Replacing residues in an antibody Fv against a VRR-NUC domain protein

A lone tryptophan sits in a strand near the end of the target sequence, offering a broad aromatic face to a binder. The target is a VRR-NUC domain-containing protein from Bacteroidales, possibly just one domain of it, and the binder is an antibody Fv. Every structure and binding outcome here came from a computed prediction, and none was measured.

Target sequence: MAELESKIQARIIKRLEAQGYYVVKLILTNKNGIPDLLILKNGKAFFVEVKRPGEKPRPLQEYRMNELRELGFICEVWKE

Starting design: VH: EVQLVESGGGLVQPGGSLRLSCAASGYTQSSYIVHWVRQAPGKGLEWIGGINMTTGKAIFSPKFKGRFTISADTSKNTAYLQMNSLRAEDTAVYYCARHANMATFKYWGQGTLVTVSS VL: DIQMTQSPSSLSASVGDRVTITCRASSSDILLFLHWYQQKPGKAPKLLIYSADELASGVPSRFSGSRSGTDFTLTISSLQPEDFATYYCQQYNLEDMVSTFGQGTKVEIK

Folding the sequences together gives this model.
């Protein structure tokens, strides 16, 4: 339960990069609440919000993910 | 509370067409994906495809491209499955389900039966 | 295009038995997710396990899931009368958004 979100995120980034995905960690942007990770490969882009088990995205994070989905992008929430 | 209700099933002859509806309610977000899954009598589950209810973009299982189309009416929160050139092998219960995290299907309708027979 | 091989297709077991069902994927990928469902006759499937090993809300703790490489396992630690049903795995690959189900495993009373 108590594993830090940042450790979960780092493990996910490492696994993605090992399989050839280009991963951009979105730290400070002009869009508060944007998903943590932008994942790129073969001309495709997806967004992933990382959460600890049992946690949900905050309302602003949900709003941003819906904006991105309306623009045609895949947005998912991962806990591992 | 999320609810999904399928309708439009029934008896149809081979070569015929049928349109199924999936009415959705209880949503708290503006964008979501509705999926169609079928199950022939005594057989397993088959994913047909899904549609983004906001953009109208559909994704199909490679197996079902061509004869089936998926559409949506966002003003009614309703997805449609149009089935053409029906064959006996298309006889099945047709479910709709809502996309949740990682395409889990937590919310399902009750299913609607389509029978293709002379 | 990821193929799922679910085994066994059926099994007979007694109340109290430990039951194990396996799905094998044709490849492994971090973007590949696997979920487990229970279905009783005349009913829609019910989500049991998501993301290989996460228990869905309201599902008894006797159900568990695990992954080893391309092998995914659903375990029922002590089979109960209400667990006689058909079980399906579902894979989802985020890269192409395509989903497939395993062919199912029918669990019957011995």
């Amino acid at each position: 339960m108590a594993e830090l979100e940042s450790k979960i995120q780092a493990r996910i980034i490492k696994r993605l990069e090992a399989q050839g995905y280009y991963v951009v960690k979105l730290i400070l942007t002009n869009k508060n609440g944007i998903p943590d990770l932008l994942i790129l490969k073969n001309g495709k882009a997806f967004f992933v919000e990382v959460k600890r088990p049992g946690e949900k995205p905050r309302p602003l994070q949900e709003y941003r993910m819906n904006e991105l989905r309306e623009l045609g992008f895949i947005c998912e929430v991962w806990k591992e | 509370e999320v609810q999904l209700v399928e309708s439009g099933g029934g008896l149809v002859q081979p070569g015929g067409s049928l349109r199924l509806s999936c009415a959705a309610s209880g949503y708290t977000q503006s964008s979501y994906i509705v999926h169609w899954v079928r199950q022939a009598p005594g057989k397993g589950l088959e994913w047909i495809g899904g549609i983004n209810m906001t953009t109208g973009k559909a994704i199909f299982s490679p197996k079902f491209k061509g004869r089936f189309t998926i559409s949506a009416d966002t003003s009614k929160n309703t997805a449609y499955l149009q089935m053409n050139s029906l064959r006996a092998e298309d006889t099945a219960v047709y479910y709709c389900a809502r996309h949740a995290n990682m395409a889990t299907f937590k919310y399902w309708g009750q299913g609607t039966l389509v029978t293709v027979s002379s | 295009d990821i193929q799922m091989t679910q085994s066994p297709s059926s099994l007979s077991a007694s109340v109290g038995d430990r039951v194990t069902i396996t799905c094998r994927a044709s490849s492994s990928d971090i973007l590949l997710f696997l979920h487990w469902y229970q279905q009783k006759p005349g009913k829609a499937p019910k989500l049991l396990i998501y993301s290989a090993d996460e228990l869905a809300s309201g599902v008894p703790s006797r159900f568990s899931g695990s992954r080893s490489g391309t092998d995914f396992t659903l375990t029922i630690s002590s089979l109960q009368p209400e667990d006689f049903a058909t079980y399906y795995c579902q894979q989802y690959n985020l890269e192409d958004m395509v989903s497939t189900f395993g062919q199912g495993t029918k669990v019957e009373i011995k």

Residues are numbered sequentially along each chain, and binder residues are marked heavy or light. In the starting model, that tryptophan, target W78, was surrounded by heavy M102 and light L31, F33 and L94. Heavy H99, N101 and M102 formed hydrogen bonds with neighbouring target E76 and V77. Each variant was compared with the best design so far, called the parent sequence.

The first replacement, light E54D, shortened a CDR-L2 residue that had no steady contact with the target. Next to the parent sequence, the variant was predicted to bind better. The aspartate made no steady contact either, but heavy N52 gained a hydrogen bond to the backbone of target R69, heavy M102 packed against target E76, and light E95 against target Y21. Any effect was presumably indirect. The replacement was carried forward.

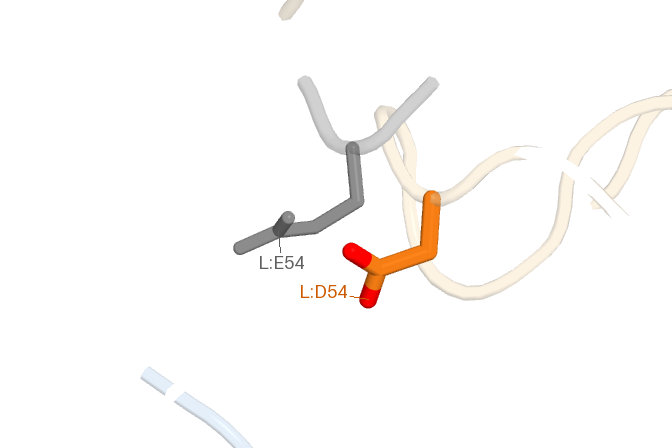
Light E54D, with the old side chain gray and the new one orange; target residues, blue in close-ups, are too distant to appear here. Each close-up shows one of several predicted models, with close polar atoms joined by dashes; a bond that most other predictions lack is treated as absent in the text.

Heavy S31D put a charge in CDR-H1, where the serine rested against target R69. The replacement was predicted to leave the Fv a far poorer binder than the parent sequence. No reliable binding arrangement emerged. Although arginine might welcome an acid, target E67 and E70 lay nearby and may have repelled it. The serine stayed.

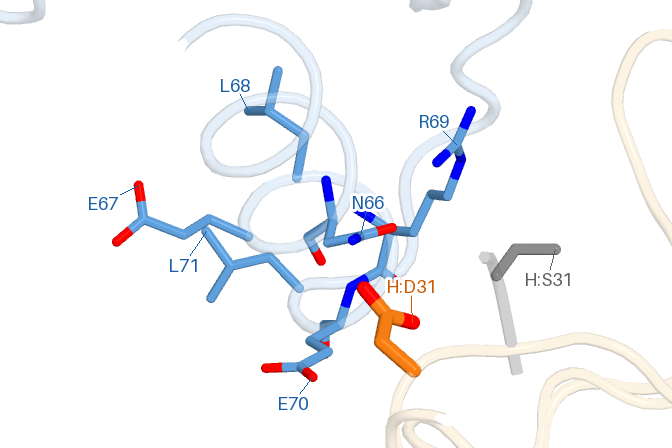
Heavy S31D laid onto the parent's pose, with target N66, E67, R69 and E70.

Heavy A103L enlarged a CDR-H3 alanine that only grazed target E76. Compared with the parent sequence, it was predicted to reduce affinity sharply. The complex could not be modelled with confidence, and the variant was dropped. One possibility is that this loop position suited alanine's small, nonpolar side chain in particular.

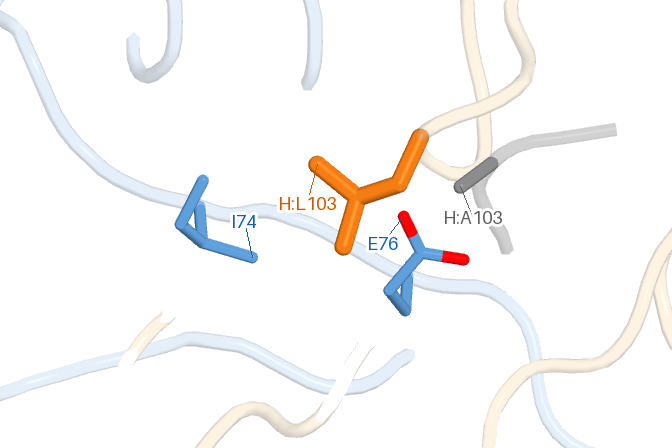
Heavy A103L beside target I74 and E76.

Heavy S31T added a methyl group to the serine lying against target R69. This variant was expected to bind far more avidly than the parent sequence. The threonine had no steady target contact, and heavy N52 lost its bond to the target R69 backbone. However, heavy S30 now packed against target E70, while heavy Y32 met target I74 and hydrogen-bonded to the backbone of target C75. A neutral, branched residue may have settled the loop so that its neighbours fitted better, without aspartate's charge. The replacement joined the parent sequence.

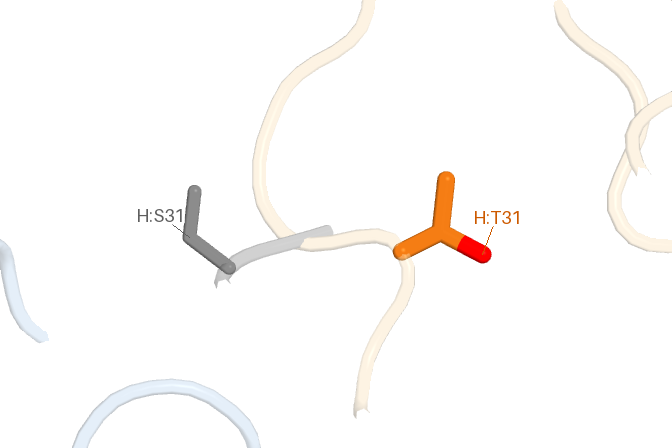
Heavy S31T, with the old binder laid onto the new pose and no target residue near enough to draw.

Heavy N101D turned an amide into an acid in CDR-H3, where the asparagine touched target V77 and hydrogen-bonded to its backbone. With this change, predicted binding was severely compromised relative to the parent sequence. No dependable pose was found. Aspartate lacks asparagine's side-chain hydrogen-bond donor and would bring negative charge near target E76, either of which could have mattered. The asparagine was retained.

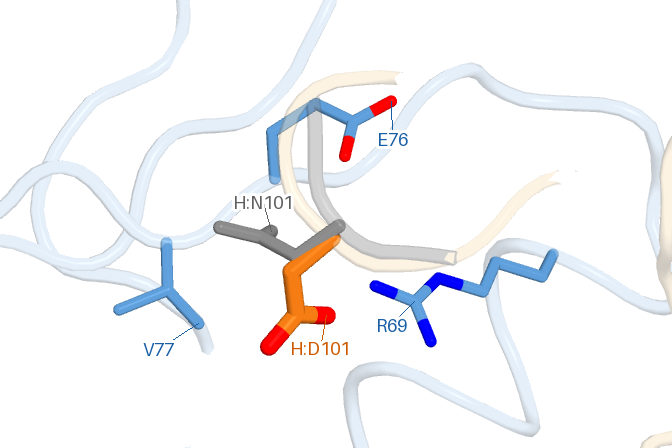
Heavy N101D laid onto the parent's pose, with target R69, E76 and V77.

Light L31M replaced a CDR-L1 leucine nestled among target L16, Y21, F46 and W78. With methionine included, the Fv was predicted to outbind the parent sequence. The new residue kept only target Y21 and W78 as partners, while heavy Y32 gained packing against target E76. The flexible, unbranched side chain may have let the whole interface seat better, even while touching less itself. It was carried forward.

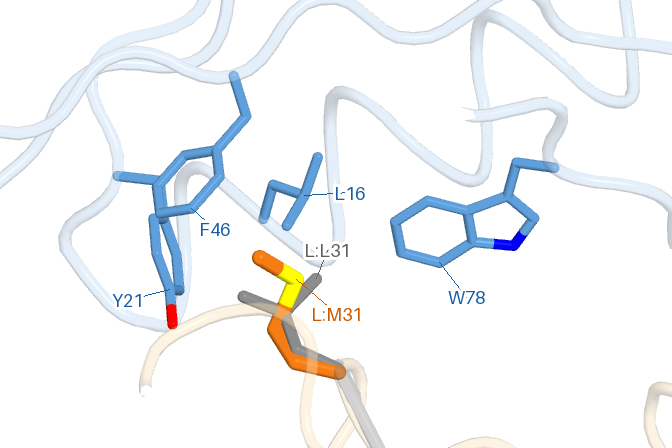
Light L31M among target L16, Y21, F46 and W78.

Heavy N101D was then tried on this updated parent sequence, in which the asparagine still lay against target V77 and bonded to its backbone. Next to that parent, the variant was computed to bind far worse. Again it had no trustworthy pose and was discarded, suggesting that the need for the amide persisted despite the light-chain change.

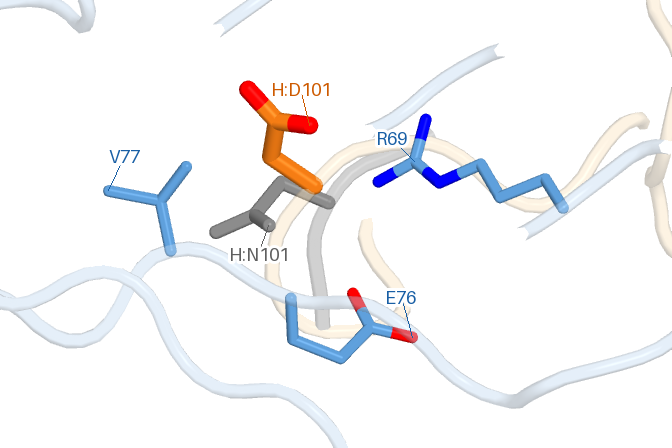
Heavy N101D laid onto the updated parent's pose, with target R69, E76 and V77.

Light L94R introduced a long, positive side chain where a CDR-L3 leucine contacted target F46. Against the parent sequence, it was predicted to make a much poorer binder. The arginine packed against target F46, I74 and E76 and formed a salt bridge with that glutamate. Meanwhile, heavy Y32 lost both its hydrogen bond and its packing with target E76, and heavy S30 lost its packing with target E70. The arginine apparently competed for a residue the heavy chain already used, so the leucine stayed.

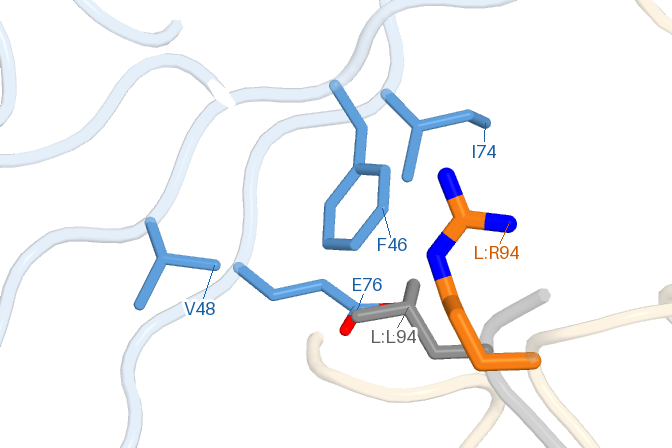
Light L94R with target F46, V48, I74 and E76.

Heavy Y32E replaced a CDR-H1 tyrosine that lay across target R69, I74 and E76 and hydrogen-bonded to target E76 and the C75 backbone. Compared with the parent sequence, it was predicted to reduce affinity greatly. The variant could not be placed reliably and was set aside. Removing the ring and putting an acid beside target E76 probably both contributed.

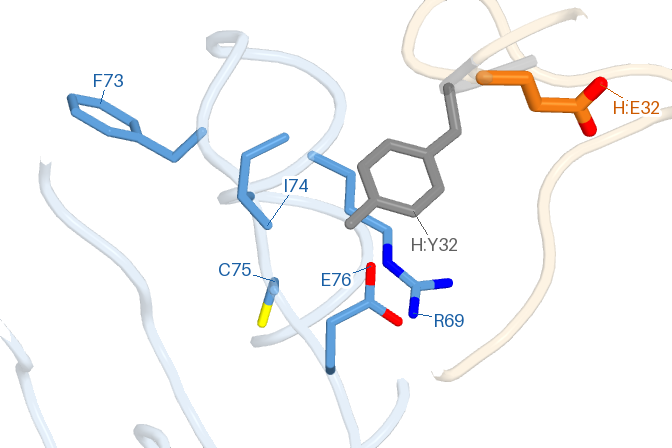
Heavy Y32E laid onto the parent's pose, with target R69, I74, C75 and E76.

Light I30V trimmed one carbon from a CDR-L1 isoleucine that touched target R15, L16, Q19 and W78. The variant was expected to bind far less avidly than the parent sequence. Its position on the target was uncertain, and it was not kept. Valine may have given up some packing while offering no polar interaction in exchange.

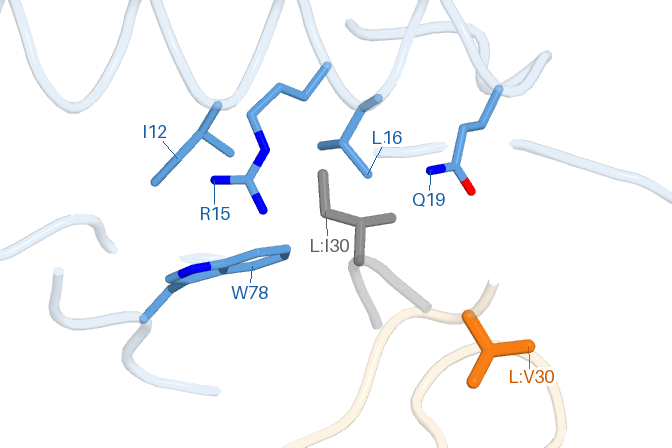
Light I30V laid onto the parent's pose, with target R15, L16, Q19 and W78.

Heavy A103S added a hydroxyl to the CDR-H3 alanine, which at this stage had no persistent target contact. With this replacement, modelled binding was badly compromised relative to the parent sequence. No convincing pose emerged, and direct contacts do not explain why. Since leucine had also fared poorly, the alanine may have supported the loop's shape. It stayed in place.

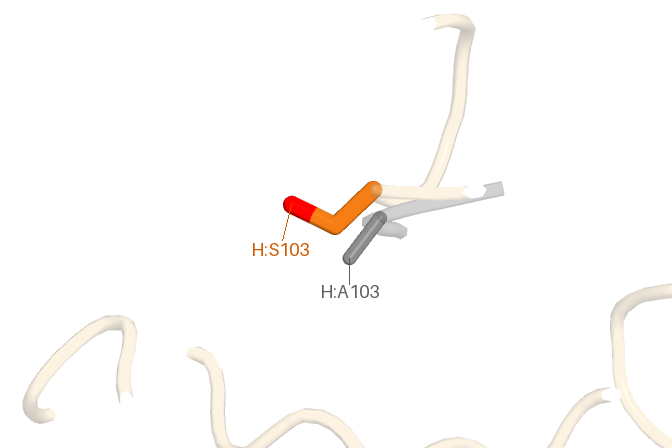
Heavy A103S, with no target residue close enough to draw.

Light I30T put a polar residue in place of the isoleucine contacting target R15, L16, Q19 and W78. With threonine included, the Fv was predicted to track the parent sequence closely. The threonine still packed against target L16 and W78, and it hydrogen-bonded to target Q19. Threonine and valine are similar in shape, so that bond may have repaid the packing lost on shortening. With no clear gain, isoleucine was retained.

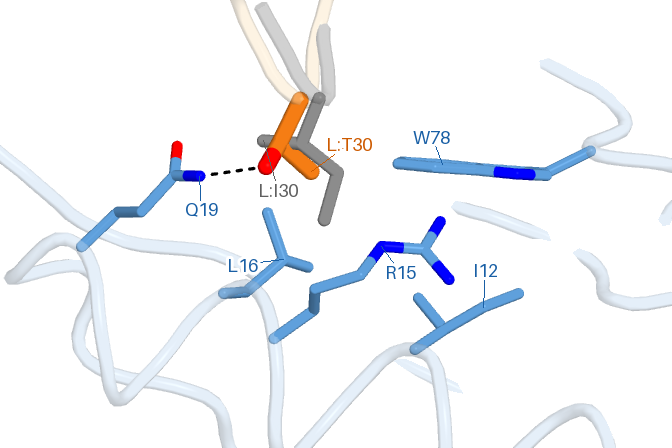
Light I30T with target R15, L16, Q19 and W78.

Light F33L exchanged a CDR-L1 phenylalanine, which leaned on target W78, for a smaller hydrophobic residue. Next to the parent sequence, the variant was predicted to bind far worse. It yielded no reliable complex and was dropped. Leucine probably could not reproduce the broad, flat surface that the ring presented to the tryptophan.

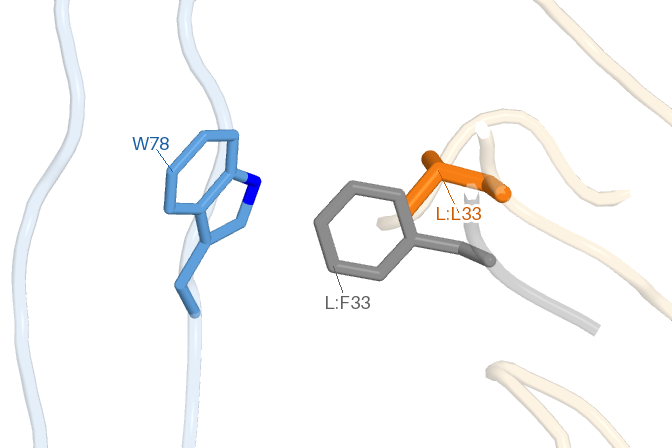
Light F33L beside target W78.

Heavy I33T changed a CDR-H1 isoleucine that only brushed target I74. Against the parent sequence, it was predicted to leave a much weaker binder. The threonine made no steady target contact, and the Fv shifted. Light L94 gained packing with target I74, but heavy Q29, S30 and Y32 lost theirs with target N66, E70 and R69, respectively. The isoleucine, which was kept, may have braced its loop against the target helix.

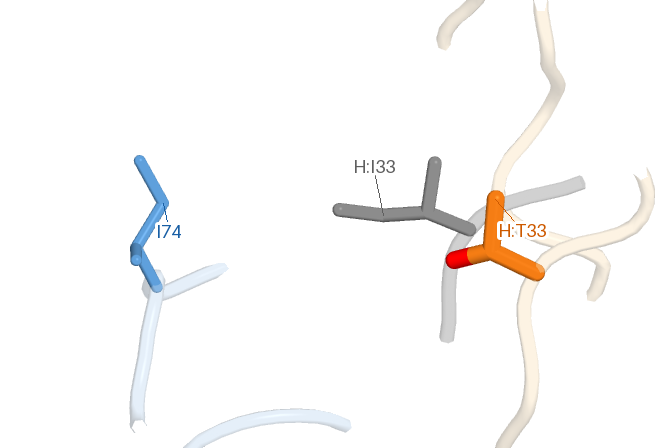
Heavy I33T beside target I74.

Light E95N shortened and neutralized a CDR-L3 glutamate that packed against and hydrogen-bonded to target Y21, while its backbone bonded to target K44. Compared with the parent sequence, it was predicted to reduce affinity steeply. No pose could be trusted, and the glutamate stayed. Its reach to target Y21 and its charge near target K41 and K44 may both have been useful.

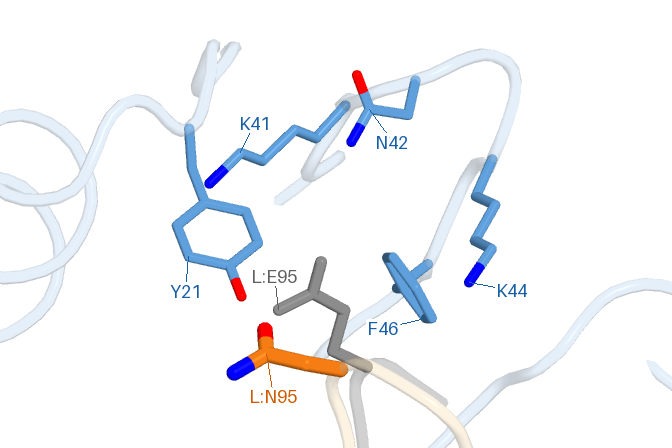
Light E95N laid onto the parent's pose, with target Y21, K41, N42, K44 and F46.

The best design overall combined light E54D, heavy S31T and light L31M. It was predicted to bind far better than the starting design, and its interface was modelled with confidence.

Final design: VH: EVQLVESGGGLVQPGGSLRLSCAASGYTQSTYIVHWVRQAPGKGLEWIGGINMTTGKAIFSPKFKGRFTISADTSKNTAYLQMNSLRAEDTAVYYCARHANMATFKYWGQGTLVTVSS VL: DIQMTQSPSSLSASVGDRVTITCRASSSDIMLFLHWYQQKPGKAPKLLIYSADDLASGVPSRFSGSRSGTDFTLTISSLQPEDFATYYCQQYNLEDMVSTFGQGTKVEIK

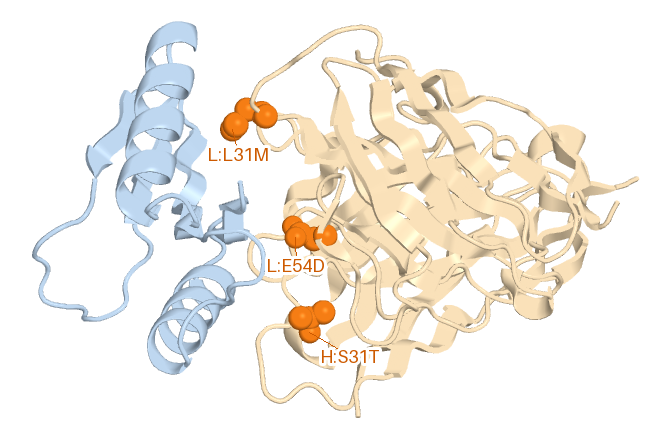
The final complex, with the target pale blue, the binder pale orange and the side chains that differ from the start as orange spheres.

The predictions favored a binder that covered the target strand from I74 to W78 with both packing and hydrogen bonds. On the heavy chain, that meant an aromatic donor at Y32, H99 and M102 engaging target E76, and a neutral amide at N101 for the target V77 backbone. On the light chain, they favored an aromatic ring at F33 and a flexible hydrophobic M31 against target W78, a nonpolar L94 against target F46, and a long acidic E95 beside target Y21. Light position 30 accepted isoleucine or a hydrogen-bonding threonine, but not valine.

Residues with little direct contact also counted, with the models preferring heavy T31, I33 and A103 and light D54. They disfavored acids at heavy positions 31, 32 and 101, near the target's glutamates, as well as leucine or serine at heavy 103 and threonine at heavy 33. They also disfavored arginine at light 94, whose new salt bridge came with the loss of existing heavy-chain contacts.